Nanobody design against the bacillithiol system redox-active protein YtxJ from Crocinitomicaceae

Target sequence: MGLFSSKKNTNSNVNWIPLNSIEQLNELTEFSKEKPVVIFKHSTRCSISTMSKSRLDSNWVGTDEDAVMVYLDLIKYRDLSTQIASDFNIMHESPQILVIKNGVCTYSATHGNIDAKLVKAAL

Starting nanobody, numbered sequentially along the chain: QVQLQESGGGLVQPGGSLRLSCIASGRTYSIDAIGWFRQVPGKERTFVSGILWSGGRTYYVNSVKGRFTISRDRAKNTVYLQMNSLKPEDTAVYYCAAGKFGLPPDYWGQGTQVTVSS

A model of the two together, with the target as the first chain:
Amino acid sequence: MGLFSSKKNTNSNVNWIPLNSIEQLNELTEFSKEKPVVIFKHSTRCSISTMSKSRLDSNWVGTDEDAVMVYLDLIKYRDLSTQIASDFNIMHESPQILVIKNGVCTYSATHGNIDAKLVKAAL
Amino acid sequence: QVQLQESGGGLVQPGGSLRLSCIASGRTYSIDAIGWFRQVPGKERTFVSGILWSGGRTYYVNSVKGRFTISRDRAKNTVYLQMNSLKPEDTAVYYCAAGKFGLPPDYWGQGTQVTVSS
């Protein structure tokens, strides 16, 4: 993963960075020593997961200065979901959000408990 | 709201060295990283090297590892690129860039020409 991306923003209030490799996960984990990293895991083919991401997008009150916002497509990258569960000692769930600080998961939430204000407070 | 100004480009023989500087001004606390890209005419700008502004972790494209060294002086808001063992293929316009980790750079300098010719 490079320090900068060439990819432009989607139609979202949040500048989501797609997570698509183990090397990238390792770089994000290391960067969490500088700024919190939020990983949102969701299934892109599940309406419940899609609604959860849309709700988070709509309610997000943070900025790029508060955290690095990362999303993981669970359908495409099952191996990354396994790696996240192992690296952070967190049982896999879908959808699931994790806050990573200093290389460790300091907050997580799943399903209906995913709330933008609670995530922001955990940063 | 960050302004970037490069300097230090020039003409050098293969095997030679140059040191590029990038002075940042404005709201520099709002950026995660400053780095260098380079561009050959007719091609896209490509990443060369970068440094995290706060923590100082460095990044390099494989083709420059061991030859280029990036550093920063936070008191002077300046990033340096020491380029050693220069090759003709390093010839390009070098751009300073700054932005958020993992996103496209938000800010760009005007560029400084580096020419390596025998």
């Amino acid at each position: 993963m490079g320090l900068f991306s060439s990819k432009k923003n989607t139609n979202s209030n949040v500048n989501w960075i797609p997570l698509n490799s183990i090397e990238q996960l390792n770089e994000l984990t290391e960067f969490s020593k500088e700024k919190p990293v939020v990983i949102f895991k969701h299934s892109t083919r599940c309406s419940i997961s899609t609604m959860s991401k849309s709700r988070l997008d709509s309610n997000w009150v943070g900025t790029d200065e508060d955290a690095v916002m990362v999303y993981l497509d669970l359908i495409k990258y099952r191996d990354l979901s396994t790696q996240i569960a192992s690296d952070f000692n967190i049982m896999h769930e879908s959808p699931q959000i994790l806050v990573i600080k200093n290389g460790v998961c300091t907050y997580s939430a799943t399903h209906g408990n995913i709330d933008a204000k609670l995530v922001k407070a955990a940063l | 709201q960050v302004q970037l100004q490069e300097s230090g480009g020039g003409l050098v023989q293969p095997g030679g060295s140059l040191r590029l500087s990038c002075i940042a001004s404005g709201r520099t606390y709002s950026i995660d990283a400053i780095g260098w890209f380079r561009q050959v005419p007719g091609k896209e700008r490509t990443f060369v090297s970068g440094i995290l502004w706060s923590g100082g972790r460095t990044y390099y494209v494989n083709s420059v590892k061991g030859r280029f060294t990036i550093s920063r002086d936070r008191a002077k808001n300046t990033v340096y690129l020491q380029m050693n063992s220069l090759k003709p293929e390093d010839t390009a316009v070098y751009y300073c860039a700054a932005g958020k980790f993992g996103l496209p750079p938000d800010y760009w300098g005007q560029g400084t020409q580096v020419t390596v010719s025998s």

All structures and outcomes here were computed from models of the interface, not measured.

Trial 1. G50P with L103K was predicted to bind far worse than the parent, the starting design. In CDR2, G50 had only grazed target L3. In CDR3, L103 had rested against target N15 and I17 and made a backbone hydrogen bond with S5. Lysine may suit that partly hydrophobic site poorly, but the variant could not be placed reliably and neither edit was isolated.

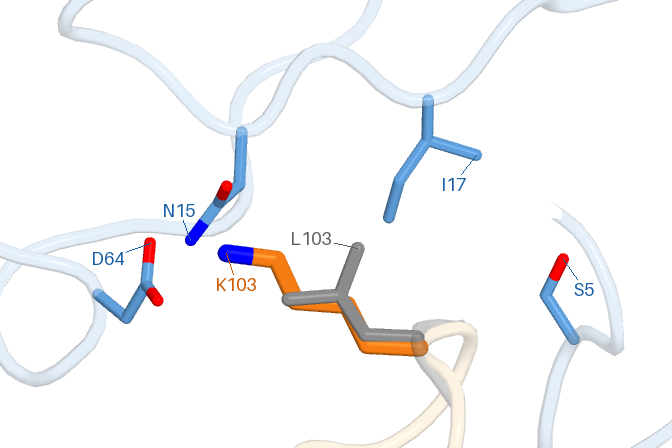
L103K overlaid on the parent's pose near target S5, N15, I17 and D64, with the old side chain gray, the new one orange and target residues blue. Dashes in these pictures mark polar contacts in a single prediction; the discussion ignores those that don't recur across predictions.

Trial 2. Y59D with P105F greatly underperformed the parent in silico. Y59 in CDR2 had lain against target L3, and P105 in CDR3 against target F4. The edits put a charge beside the first hydrophobic residue and a bulky ring beside the second. Either could have been disruptive, and no dependable pose emerged.

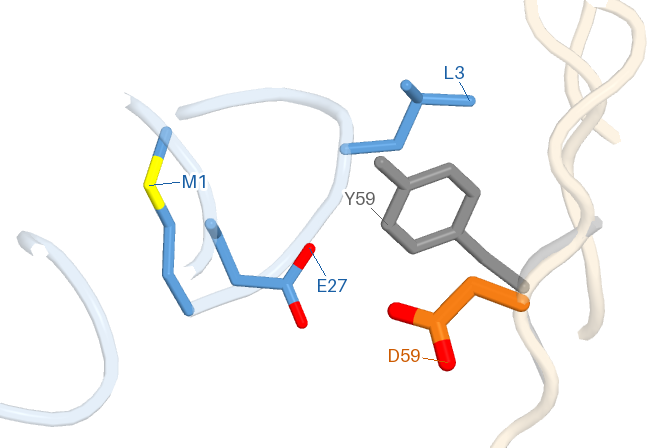
Y59D overlaid on the parent's pose near target M1, L3 and E27.

Trial 3. With G99A and P105G, predicted affinity decreased sharply. Both CDR3 positions had faced target F4, G99 only marginally. The variant's placement was uncertain, but losing proline's ring may have removed a hydrophobic contact and loosened the loop.

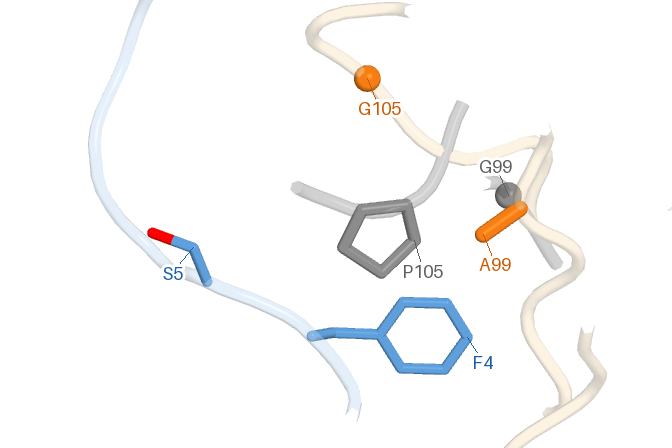
P105G and G99A overlaid on the parent's pose near target F4 and S5.

Trial 4. F101L with L103G was predicted to weaken binding greatly. F101 in CDR3 had nestled among target M1, L3, L28 and F31. Leucine kept that position hydrophobic, whereas glycine at 103 removed the side chain that had met target N15 and I17. With no trustworthy pose, their effects could not be separated.

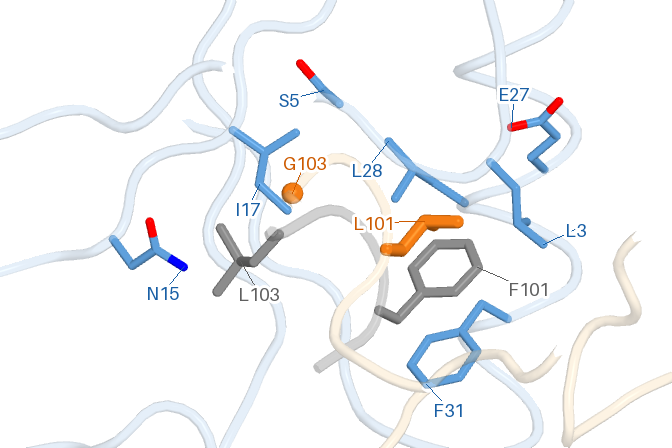
F101L and L103G with target L3, S5, N15, I17, E27, L28 and F31.

Trial 5. The CDR2 edits G50D and I51V were predicted to bind worse than the parent. D50 reached target G2 and L3 and hydrogen-bonded to the L3 backbone, while V51 stayed as peripheral as I51. However, framework F47 traded target L3 and F4 for G2, and F101 lost target M1. The lost hydrophobic contacts may have outweighed the new bond.

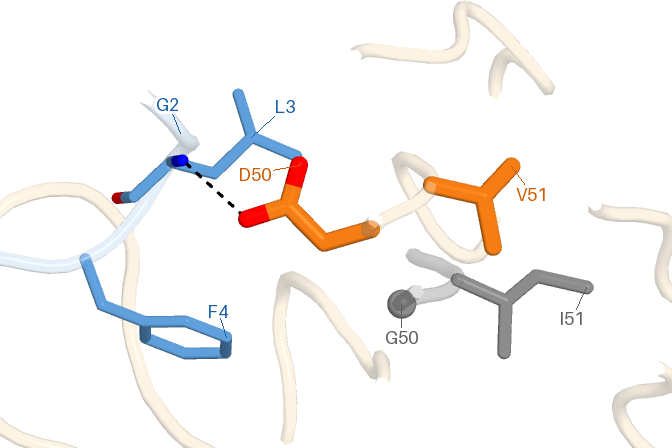
G50D and I51V with target G2, L3 and F4.

Trial 6. A97V with G99K brought a large decrease in predicted affinity. Both small residues, at the start of CDR3, had only brushed target F4. Larger side chains may not fit there, consistent with the alanine at 99 in trial 3, though neither variant yielded a credible pose.

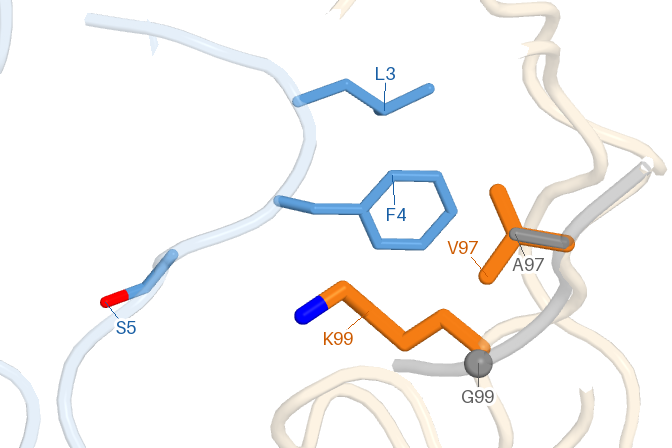
G99K and A97V overlaid on the parent's pose near target L3, F4 and S5.

Trial 7. G56H with R57Y, both in CDR2, underperformed in silico. H56 hydrogen-bonded to target E34, where glycine had made no lasting contact, and Y57 lay against target L3, E27 and E30. The salt bridge from R57 to target E27 disappeared, as did the G55 backbone bond to E34 and the F47 contact with L3. Neutral contacts may have been a poor substitute for charge pairing on this acidic helical surface.

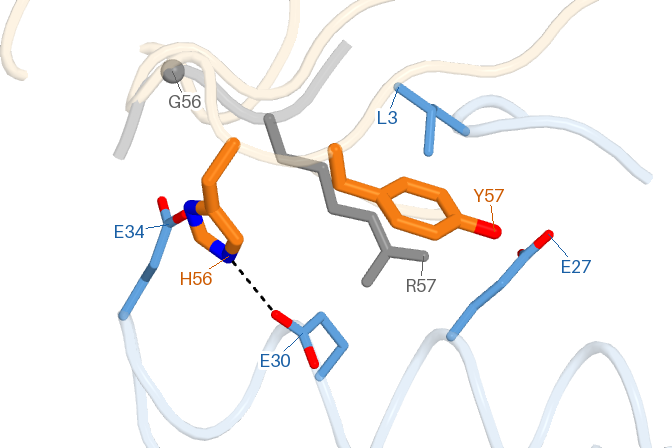
R57Y and G56H with target L3, E27, E30 and E34.

Trial 8. L52T with L103S was predicted to weaken binding. In CDR2, T52 kept leucine's contact with target F31 and gained a hydrogen bond to E34, but lost L3. S103 kept the backbone bond with target S5 and hydrogen-bonded to N15, but lost I17. Both edits thus exchanged a hydrophobic contact for a polar one, apparently a poor trade overall.

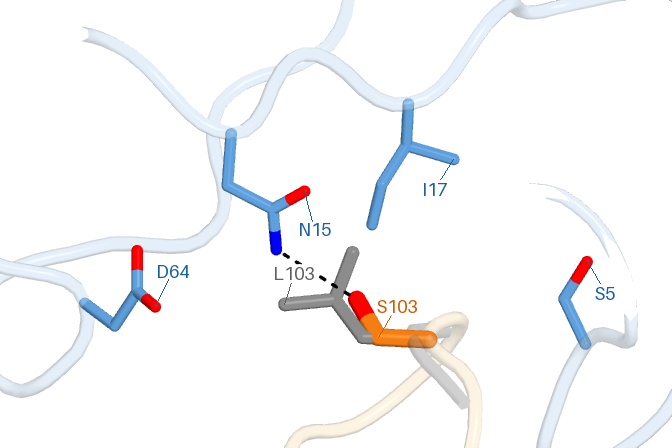
L103S with target S5, N15, I17 and D64.

Trial 9. R57S with F101L was predicted to bind much worse. Serine could not reproduce the salt bridge from R57 to target E27, and leucine offered less surface to the target's hydrophobic patch around L3 and F31. The pose was unresolved. As in trial 4, F101L had a partner edit that could have accounted for the decline.

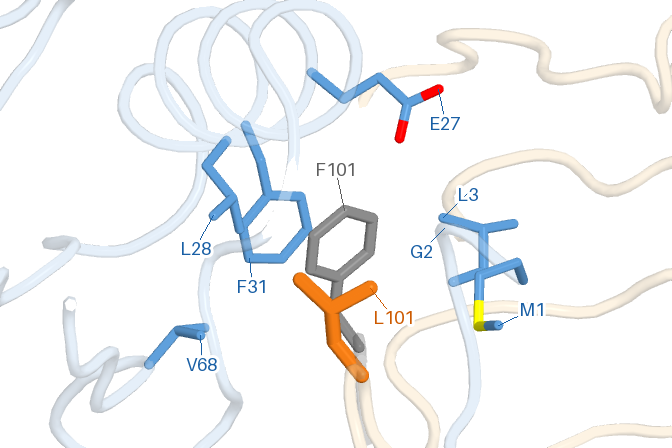
F101L with target M1, G2, L3, E27, L28, F31 and V68.

Trial 10. For K100L with L103G, predicted affinity decreased steeply. K100 in CDR3 had touched target D64 and formed a salt bridge with E65, despite lying near the like-charged K35. The edits removed both its charge and the side chain that had met target I17, and no reliable complex was modelled.

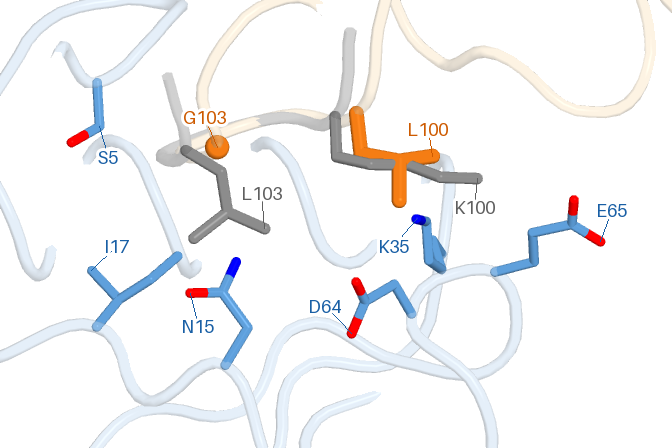
K100L and L103G with target S5, N15, I17, K35, D64 and E65.

Trial 11. Y59R with L103E underperformed by a wide margin in silico. Charged side chains replaced those that had touched target L3 and I17, and the binding position was uncertain. Every replacement of L103, whether charged, polar or glycine, had accompanied a decline, suggesting a need for hydrophobic bulk.

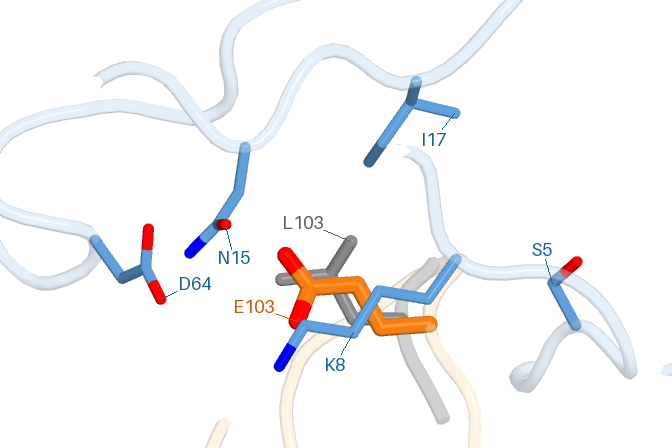
L103E with target S5, K8, N15, I17 and D64.

Trial 12. L52E with K100Q was predicted to weaken binding substantially. Glutamate brought a charge to a position that had touched target L3 and F31, while glutamine could not form a salt bridge with target E65. Both were plausible costs, but there was no convincing pose to inspect.

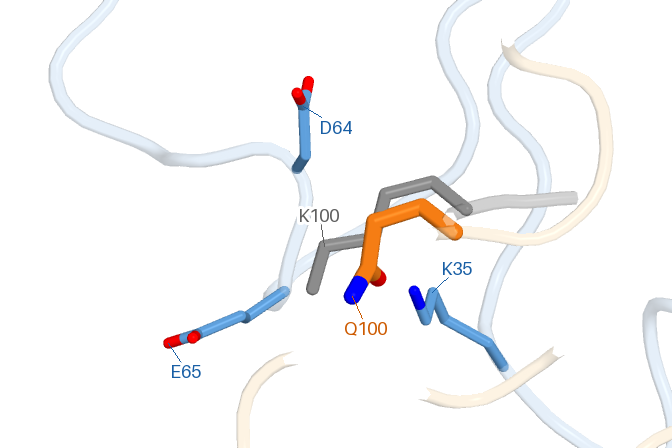
K100Q overlaid on the parent's pose near target K35, D64 and E65.

Trial 13. I51V with F101M decreased predicted affinity. V51 again only skimmed target L3. M101 kept target F31 but lost phenylalanine's contacts with M1, L3 and L28. That thinner coverage was the likelier cause, although I51V was never tested alone. Like all earlier edits, these were dropped.

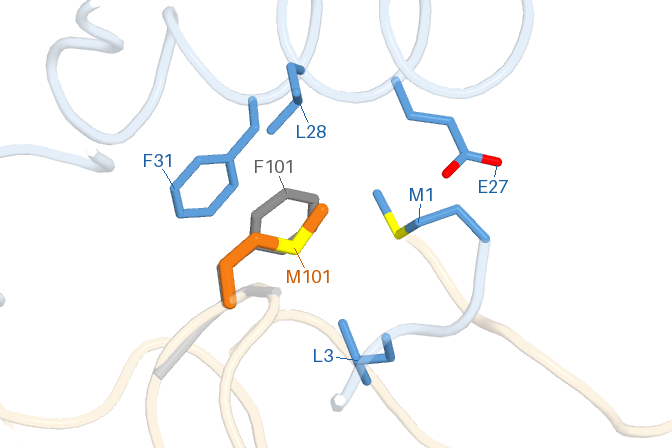
F101M with target M1, L3, E27, L28 and F31.

Trial 14. S54R with P104E outperformed the parent in silico. In CDR2, R54 hardly reached target E34, much like serine. In CDR3, P104 had touched only target K7, whereas E104 also met K8 and hydrogen-bonded to the backbones of S6 and K8. Unlike proline, glutamate has a backbone NH to donate, and its charge complements the lysines. The contacts pointed to P104E, though it was not isolated. Both edits were carried into the new parent.

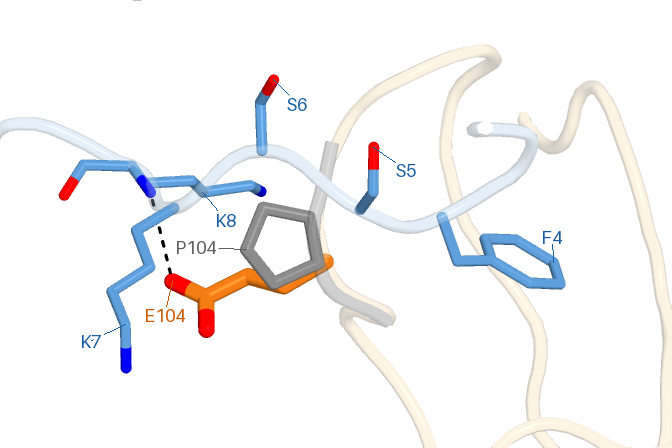
P104E with target F4, S5, S6, K7 and K8.

Trial 15. Y59Q with F101L was predicted to bind better than the new parent, and both edits were kept. Q59 gave up tyrosine's hydrogen bond to target E27, stayed against L3 and hydrogen-bonded to the backbones of M1 and L3. A neutral amide may suit this site better than the charges tried earlier. F101 had touched target L3 and F31 in this parent, and L101 added M1, while A33 in CDR1 lost L3. Leucine was therefore tolerated at 101, suggesting that its earlier declines depended on the partner edits or the parent.

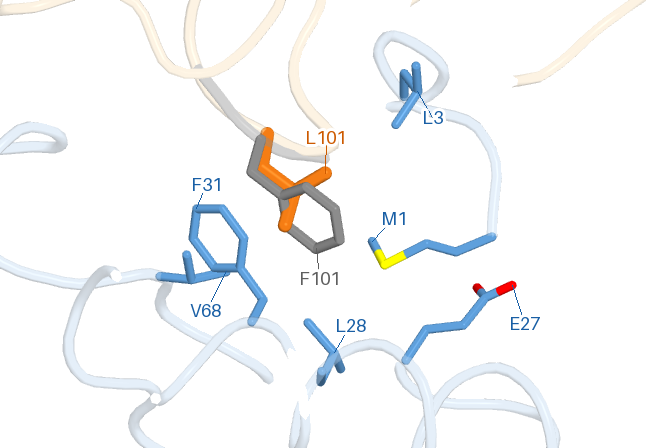
F101L with target M1, L3, E27, L28, F31 and V68.

The best design carried S54R, Y59Q, F101L and P104E. It was predicted to bind far better than the starting nanobody, with moderate confidence in the modelled interface.

Final sequence: QVQLQESGGGLVQPGGSLRLSCIASGRTYSIDAIGWFRQVPGKERTFVSGILWRGGRTQYVNSVKGRFTISRDRAKNTVYLQMNSLKPEDTAVYYCAAGKLGLEPDYWGQGTQVTVSS

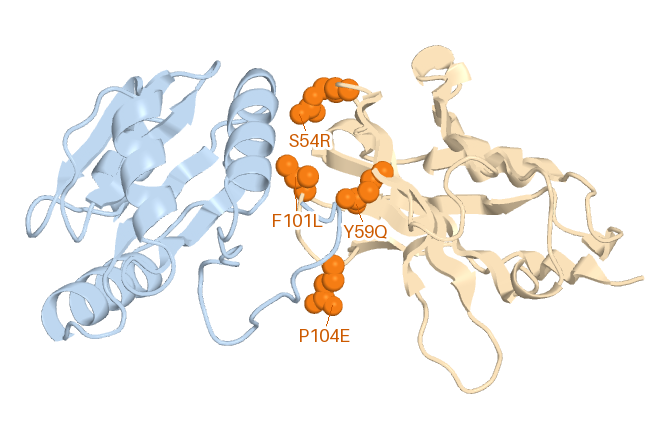
The final complex, with the target pale blue, the binder pale orange and side chains that differ from the start as orange spheres.

The predictions favored a binder that held the target's N-terminal loop and the nearby helical surface together. In the final model, binder A33, F37, F47 and P105 surrounded target F4, while L52 and L101 covered target L3 and F31, and L103 met target I17. These positions appeared to need hydrophobic side chains. Binder Q59, G102 and E104 secured the loop through hydrogen bonds to its backbone.

Around that core, complementary charges were favored. Binder R57 and R54 formed final-model salt bridges with target E27 and E34, as did binder D32 and D106 with target K35 and K8. Binder K100 lay against the target's acidic D64 and E65.

With the caveat that every edit came in a pair, the predictions argued against enlarging binder G50, A97 or G99, replacing P105, removing the positive charge at 57 or 100, and putting a charge at 59. They also disfavored making 52 or 103 small or polar, even when that gained a hydrogen bond.